The target is a hemerythrin HHE cation-binding protein from Pseudomonadota.

Target sequence: MKRSPVLLTLSREHHRALVLALRIARCHDGAGQAALRHSVPRIFRDELVPHFQEEEQGVLPQLVMAGESALVQRTLEEHRQMRDLVARLESGDLSSLKPFAILLKAHIQFEERELFATAQAVLPSHYLDQHD

Starting antibody Fv, with the heavy (H:) and light (L:) chains each numbered sequentially: VH: DVQLQESGPSLVKPSQTLSLTCSVTGDSVTSFQWSWIRKFPGNRLEYMGYVHYNGKTKYNPSLKSRISITRDTSKNQYYLDLNSVTTEDTATYYCANIDGDYWGQGTLVTVSA VL: DIVLTQSPATLSVTPGNSVSLSCRASQSVYNYLHWYQQKSHESPRLLIKAASELMSGIPSRFSGSGSGTDFTLSINSVETEDFGMYFCQQYLSDPWTFGGGTKLEIK

Here is the predicted structure of the unmutated complex.
Amino acid sequence: MKRSPVLLTLSREHHRALVLALRIARCHDGAGQAALRHSVPRIFRDELVPHFQEEEQGVLPQLVMAGESALVQRTLEEHRQMRDLVARLESGDLSSLKPFAILLKAHIQFEERELFATAQAVLPSHYLDQHD
Amino acid sequence: DVQLQESGPSLVKPSQTLSLTCSVTGDSVTSFQWSWIRKFPGNRLEYMGYVHYNGKTKYNPSLKSRISITRDTSKNQYYLDLNSVTTEDTATYYCANIDGDYWGQGTLVTVSA
Amino acid sequence: DIVLTQSPATLSVTPGNSVSLSCRASQSVYNYLHWYQQKSHESPRLLIKAASELMSGIPSRFSGSGSGTDFTLSINSVETEDFGMYFCQQYLSDPWTFGGGTKLEIK
Repeated sequence: MKRSPVLLTLSREHHRALVLALRIARCHDGAGQAALRHSVPRIFRDELVPHFQEEEQGVLPQLVMAGESALVQRTLEEHRQMRDLVARLESGDLSSLKPFAILLKAHIQFEERELFATAQAVLPSHYLDQHD
Repeated sequence: DVQLQESGPSLVKPSQTLSLTCSVTGDSVTSFQWSWIRKFPGNRLEYMGYVHYNGKTKYNPSLKSRISITRDTSKNQYYLDLNSVTTEDTATYYCANIDGDYWGQGTLVTVSA
Repeated sequence: DIVLTQSPATLSVTPGNSVSLSCRASQSVYNYLHWYQQKSHESPRLLIKAASELMSGIPSRFSGSGSGTDFTLSINSVETEDFGMYFCQQYLSDPWTFGGGTKLEIK
């Protein structure tokens, strides 16, 4: 089924996030990892944090009111875990790169397959059909 | 504006079913998601349960075998049934929407022999 | 269940002074927290939704702050109509729960 405007906007942002996860997963050398230490937190702050905030301020409260608290709590916990991993990366812990990439990819798959699919099915059309 | 009014017995005997009605005026009972809340002596508030847009009910686990929340759109009302009451169920009972911005006045129900 | 601990249990204040009421959650509720006022012989009244959003018709002397586990309701320059009970309530985790309340009374 075609996704509503609210969910389609969020879903389109997932492509760039998947590209980031792949870049991290393919990086095996120290120079590349040192470069990612600087670029990943910047991309996270500029692109992923606003994406998380839009979900946290919009669709997640709507899902709580629709009885989907378990999906909402999982989403919020995964957002927290990614924020923590990026903070560790910023402090110099390069061992955070792989866990972050794994979690980011799995999180996007969870959002597409479960969170957004559920939102499309249970949320009222007056919310889902909003623009911007 | 939306107004809620609880109605039902003020006295119920132990082991009986407590049945309350919330009458909604000013909008349709289908326009909101609904809850029942009670306030015990000593000012403790407890969510008893609620119904969401998708028709799912959520009941407080302490009550889930005893509680039922239903609605009747033709009468613009929703209901609480609480089975097998004890004196510990003595409280003021409120109907409210789940957002918390509309409340009834509350009705005191005493459970005693 | 998420336990909400409100402190103090009773707060005595002279009208005109400012107060802060505390609500602490046993685990993070993010910003999924409401504040209610309940005066004697009245129903609860929603003051603040989502930790910090002041409801329409509530005086601007009320404000809410905090997120996660620590939340504060502030009343700047308390008026006589503000005396009564104040409850916090979380709506993130089932079952939804209330704090034990803070009684605001005249000193």

All structures and effects described here are predictions, and none rests on a binding measurement.

The first variant was L:Y32M/L:S93E. L:Y32, in CDR-L1, lay against V64 and L76 of the target (whose residues carry no prefix), while L:S93, in CDR-L3, only grazed Q73. The variant scored far below the starting design and could not be placed reliably on the target. Flexible methionine may be a poor stand-in for a broad ring on this hydrophobic helical surface, although the added charge could also have been responsible.

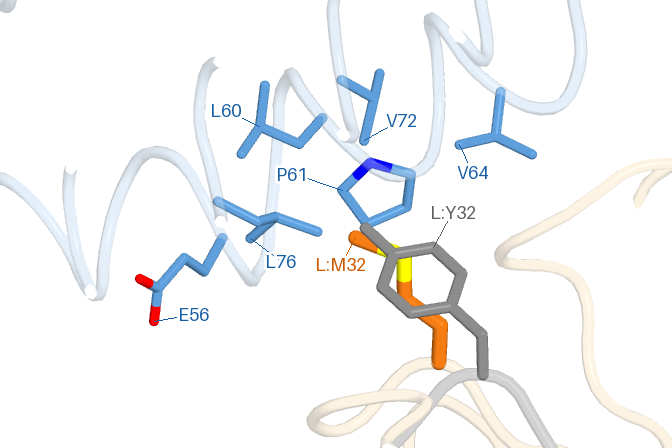
L:Y32M beside V64, V72 and L76, with the old side chain gray, the new one orange and the target's residues blue. These views use one predicted model apiece and draw its polar contacts as dashes; some don't hold up in repeat predictions, and the text doesn't count them.

In H:N54P/L:D94N, the CDR-H2 asparagine had been hydrogen bonded to the backbone of A66, and the CDR-L3 aspartate had just reached S69. The pair underperformed the start in silico by a wide margin, and no dependable binding mode emerged. Proline cannot donate a hydrogen bond and restricts the backbone, so it may have disturbed CDR-H2.

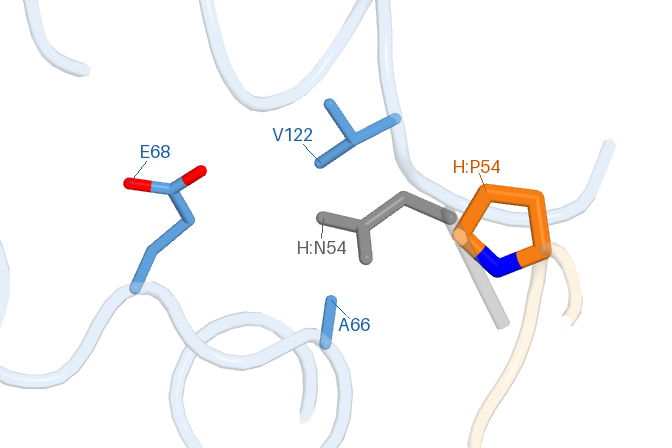
H:N54P near A66, E68 and V122.

H:K56R/H:D99I replaced a CDR-H2 lysine that formed a salt bridge with E68 and a CDR-H3 aspartate at the fringe of M65. It scored below the start. Arginine kept the salt bridge, and isoleucine was no closer to packing on M65 than aspartate had been. These nearly unchanged contacts do not explain the decline.

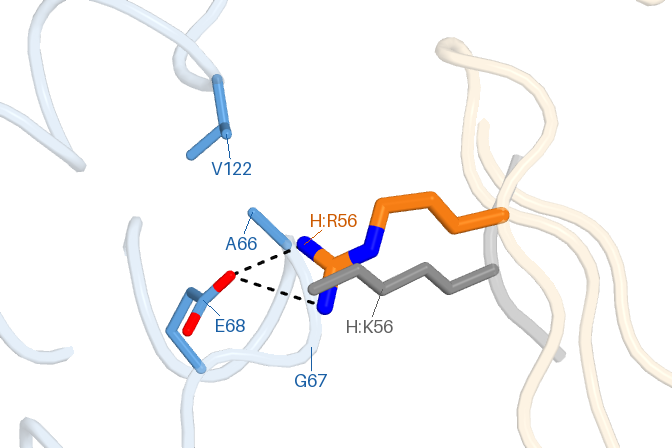
H:K56R with E68 and the neighboring A66 and G67.

H:H52Y/H:D99H changed the same aspartate along with a CDR-H2 histidine, which rested on M65, A66 and G67 and hydrogen bonded to the M65 backbone. This variant outperformed the start in silico and became the current lead. H:Y52 gave up the hydrogen bond but still covered that stretch, where a helix runs into a loop. H:H99 now packed against M65, and L:Y91 picked up V64. Fuller enclosure of the methionine and its neighbor probably helped, though the credit cannot be divided between the substitutions.

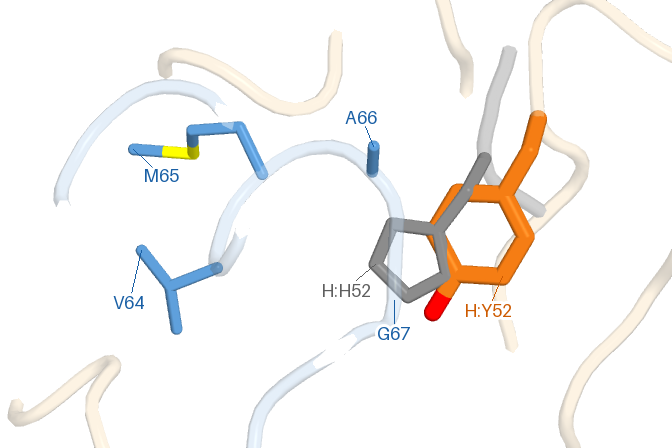
H:H52Y alongside M65, A66 and G67.

L:Y30E/L:S93G removed a CDR-L1 tyrosine that leaned on L76, together with the serine skimming Q73. The result fell far below the current lead, with no trustworthy placement on the target. A carboxylate is an unlikely partner for leucine and may have been repelled by nearby E77, while glycine could have loosened CDR-L3.

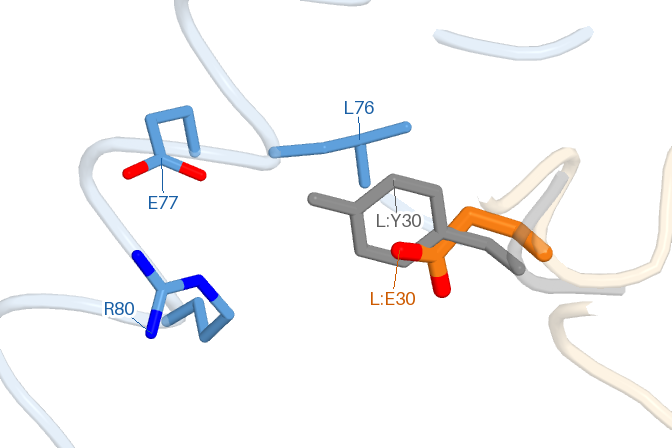
L:Y30E near L76, E77 and R80.

H:Q33I/L:Y30E paired the same replacement of the tyrosine on L76 with a change to the CDR-H1 glutamine that hydrogen bonded to the M65 backbone. It underperformed heavily in silico. The antibody shifted, leaving H:I33 on A66 and L:E30 on Q73. CDR-H2 gained contacts with A121, V122 and L123 but let go of G67, and L:Y32 lost V72. Giving up anchors on both chains probably allowed the slide, and the new contacts evidently did not compensate.

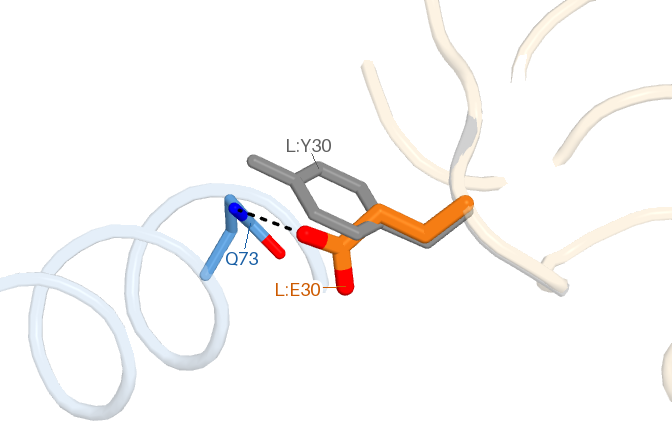
L:Y30E and Q73, with the old binder laid onto the new pose.

H:Q33S/H:I98N again replaced the glutamine bonded to M65, along with a CDR-H3 isoleucine that in the current lead only brushed that residue. Scoring above the current lead, this variant took its place. Serine preserved the backbone hydrogen bond, and H:N98 remained marginal. H:Y53 gained packing on A66, and L:W96 took over from L:Y91 against V64. A shorter donor at H:33 may have let the surrounding rings settle closer, but its effect was not separated from that of H:I98N.

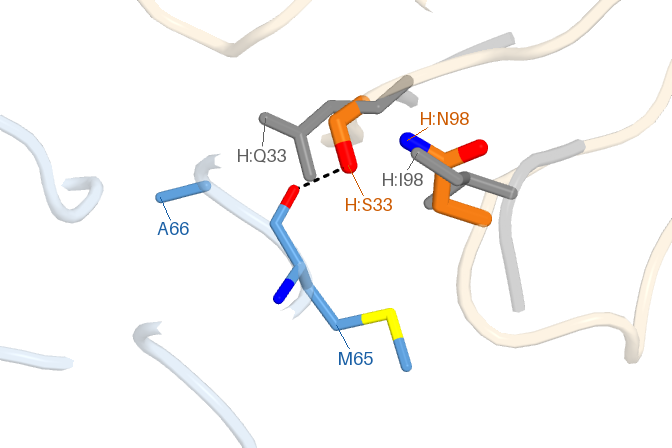
H:Q33S/H:I98N beside M65 and A66.

H:F32Y/H:N98A altered a CDR-H1 phenylalanine with no consistent target contact and the newly introduced asparagine at the edge of M65. The variant came in below the current lead. H:Y32 still made no lasting contact, and H:A98 scarcely reached M65. The contacts offer no explanation, though an effect on the shape of the heavy-chain loops is possible.

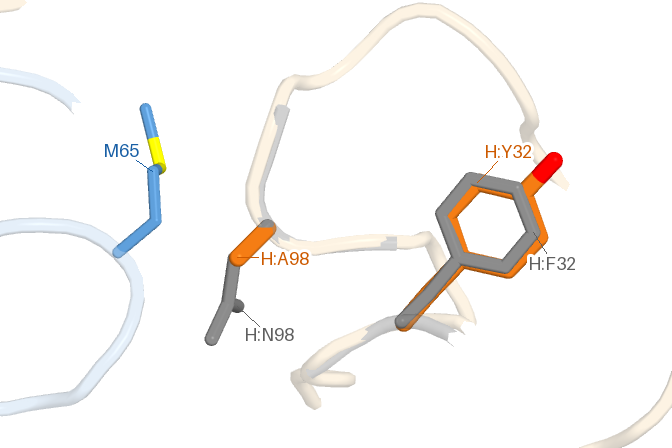
H:F32Y/H:N98A, shown with M65.

With H:S33G/L:Y30L, the residues replaced were the serine bonded to the M65 backbone and the tyrosine on L76. It scored far below the current lead. Leucine maintained the packing on L76, but glycine had no stable contact with the target. L:L92 lost Q73, while H:Y53 gained V122 and L123. The missing hydrogen bond is a plausible cause, although leucine may also have been an incomplete substitute for the ring.

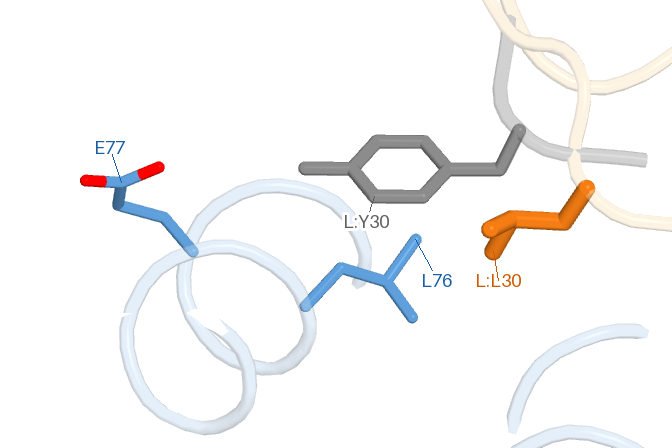
L:Y30L next to L76 and E77.

H:Y52D/L:Y32F changed two tyrosines, the heavy-chain one lying across M65, A66 and G67 and the light-chain one against V64, V72 and L76. In silico, the pair underperformed badly. H:D52 retained only A66, whereas L:F32 kept the tyrosine's partners and added L60 and P61. That pattern points toward the aspartate, which is short and costly to bury against nonpolar atoms, but it does not establish that losing the hydroxyl at L:32 was harmless.

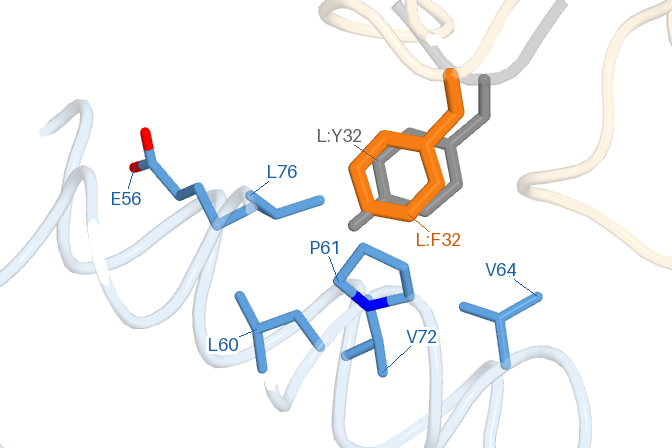
L:Y32F among L60, P61, V64, V72 and L76.

H:S33T/L:Y91T put threonine in place of both the serine bonded to M65 and a CDR-L3 tyrosine that packed on M65. This variant landed far below the current lead. H:T33 kept the hydrogen bond, but L:T91 left M65 and only grazed V64, and L:Y32 lost V72 and L76. The large ring at L:91 may therefore both cover the methionine and support the neighboring CDR-L1 tyrosine.

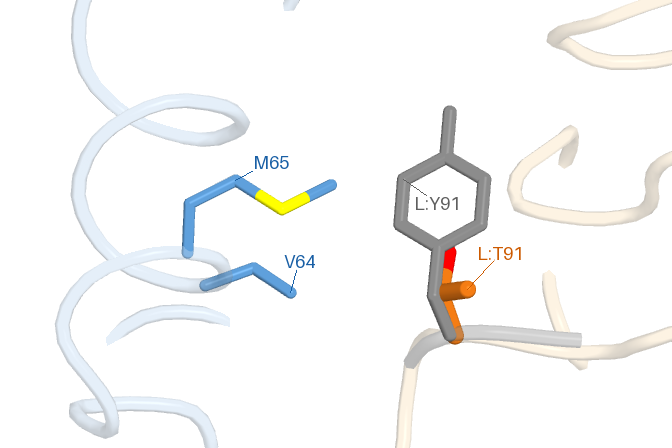
L:Y91T near V64 and M65.

H:S33D/H:Y52D introduced aspartates at the serine bonded to the M65 backbone and the tyrosine spanning M65 to G67. It scored far below the current lead, and its position on the target was uncertain. Backbone carbonyls at the end of a helix favor hydrogen-bond donors, so a pair of carboxylates probably suited this spot poorly, besides costing the aromatic packing.

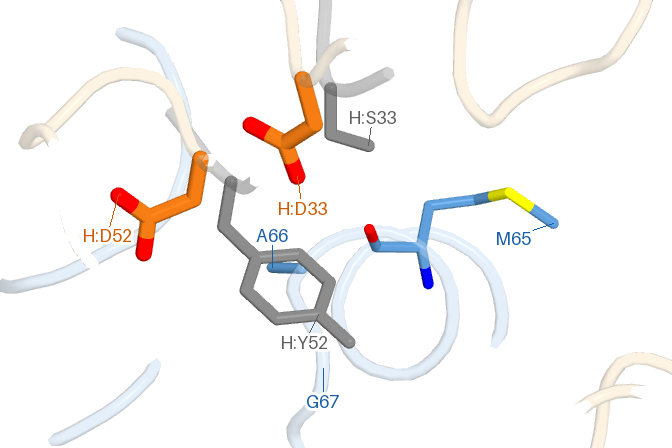
H:S33D/H:Y52D near M65, A66 and G67.

L:Y30Q/L:Y91R exchanged the tyrosines on L76 and M65 for long polar residues. The variant underperformed sharply in silico and gave no convincing complex. Both rings had faced hydrophobic side chains, and arginine in particular may have brought an unpaired charge into the space around M65.

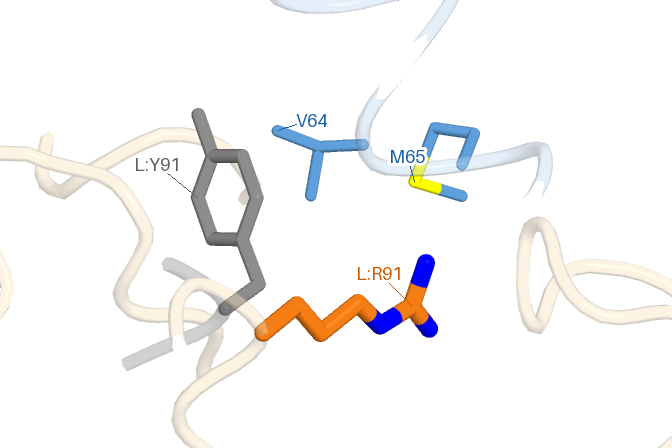
L:Y91R beside V64 and M65.

H:S31N/L:W96R replaced a CDR-H1 serine in glancing contact with H126 and the CDR-L3 tryptophan that packed on V64 and M65. It scored about level with the current lead, which was retained. H:N31 stayed peripheral, and L:R96 made only faint contact with V64 and M65. The tryptophan's packing thus seemed dispensable in this pairing, perhaps because L:Y91, H:Y52 and H:H99 remained around the methionine.

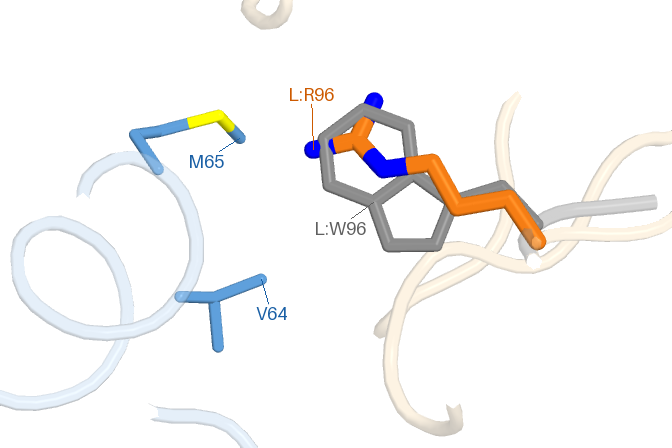
L:W96R with V64 and M65.

In L:Y32H/L:Y91L, the outgoing tyrosines had covered V64, V72 and L76 from CDR-L1 and M65 from CDR-L3. The score dropped far below that of the current lead. L:H32 only skimmed the residues the tyrosine had packed against, and L:L91 sat on V64 instead of M65. H:Y53 gained M65 and L:Y30 formed a hydrogen bond to E77, but these apparently could not offset the thinner hydrophobic cover from the smaller side chains.

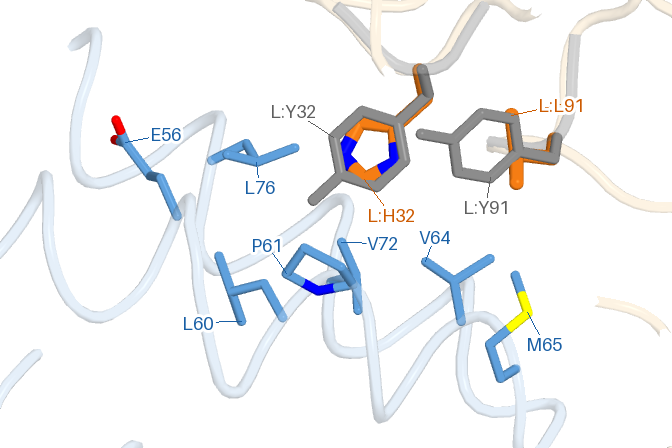
L:Y32H/L:Y91L with V64, M65, V72 and L76.

H:S33N/L:Y32D changed the serine bonded to M65 and the tyrosine on V64, V72 and L76. It greatly underperformed the current lead in silico, without settling into a reliable orientation. Asparagine can still donate a hydrogen bond, so suspicion falls more on the aspartate, which would put a charge against aliphatic side chains and near E56.

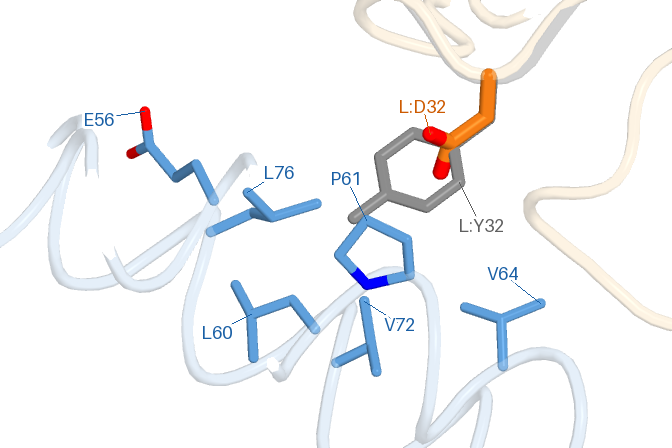
L:Y32D near E56, V64, V72 and L76, with the variant laid onto the earlier design's pose.

H:Y53L/L:Y30H replaced the CDR-H2 tyrosine resting on A66 and P124 and the CDR-L1 tyrosine on L76. The variant scored below the current lead. H:L53 held on to P124 but lost A66, and L:H30 still packed on L76. Leucine was probably too short to bridge the helix end and the P124 loop, and histidine may have offered L76 a less hydrophobic face.

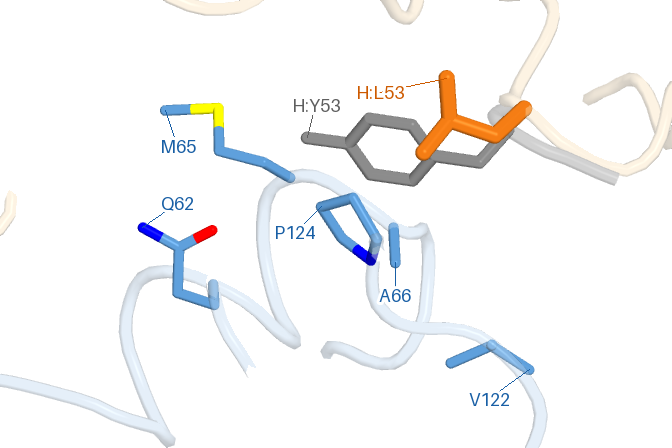
H:Y53L near A66 and P124.

The best design overall was therefore H:Q33S/H:H52Y/H:I98N/H:D99H, with the light chain unchanged. It scored far above the starting design, and its interface was predicted with confidence.

Final sequence: VH: DVQLQESGPSLVKPSQTLSLTCSVTGDSVTSFSWSWIRKFPGNRLEYMGYVYYNGKTKYNPSLKSRISITRDTSKNQYYLDLNSVTTEDTATYYCANNHGDYWGQGTLVTVSA VL: DIVLTQSPATLSVTPGNSVSLSCRASQSVYNYLHWYQQKSHESPRLLIKAASELMSGIPSRFSGSGSGTDFTLSINSVETEDFGMYFCQQYLSDPWTFGGGTKLEIK

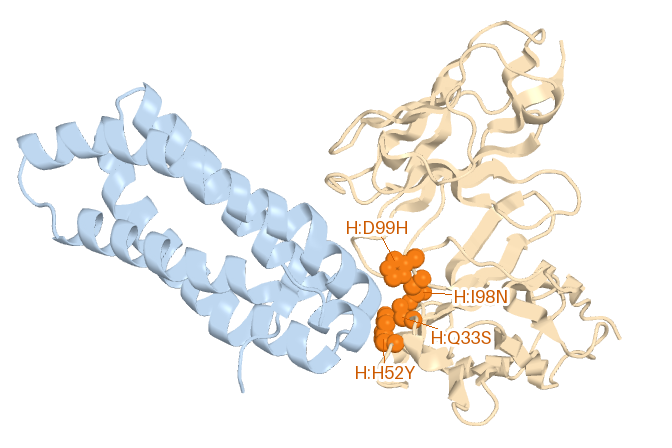
The whole final complex, with the target pale blue, the binder pale orange and the side chains that differ from the start as orange spheres.

The predictions favor a binder that surrounds M65 with rings and hydrogen bonds to the exposed backbone at the end of its helix. In the best design, H:Y52, H:H99, L:Y91 and L:W96 enclosed the methionine, with the tryptophan appearing the most replaceable. H:S33 supplied a small neutral donor to the M65 backbone, H:K58 bonded to the G67 backbone, and H:Y53 bridged A66 and P124. On the adjoining hydrophobic surface, the predictions favor large aromatic side chains, with L:Y32 over V64, V72 and L76 and L:Y30 on L76. Beside them, L:L92 packed on Q73 and made a backbone hydrogen bond to S69.

They disfavor acidic residues at H:33, H:52, L:30 and L:32, smaller or charged replacements for L:Y91, loss of the donor at H:33, and possibly proline at H:54. Extra contacts around V122 and L123 did not make up for lost central ones. Because every variant carried two substitutions, these preferences are inferences, best supported where different pairings at one position gave the same result.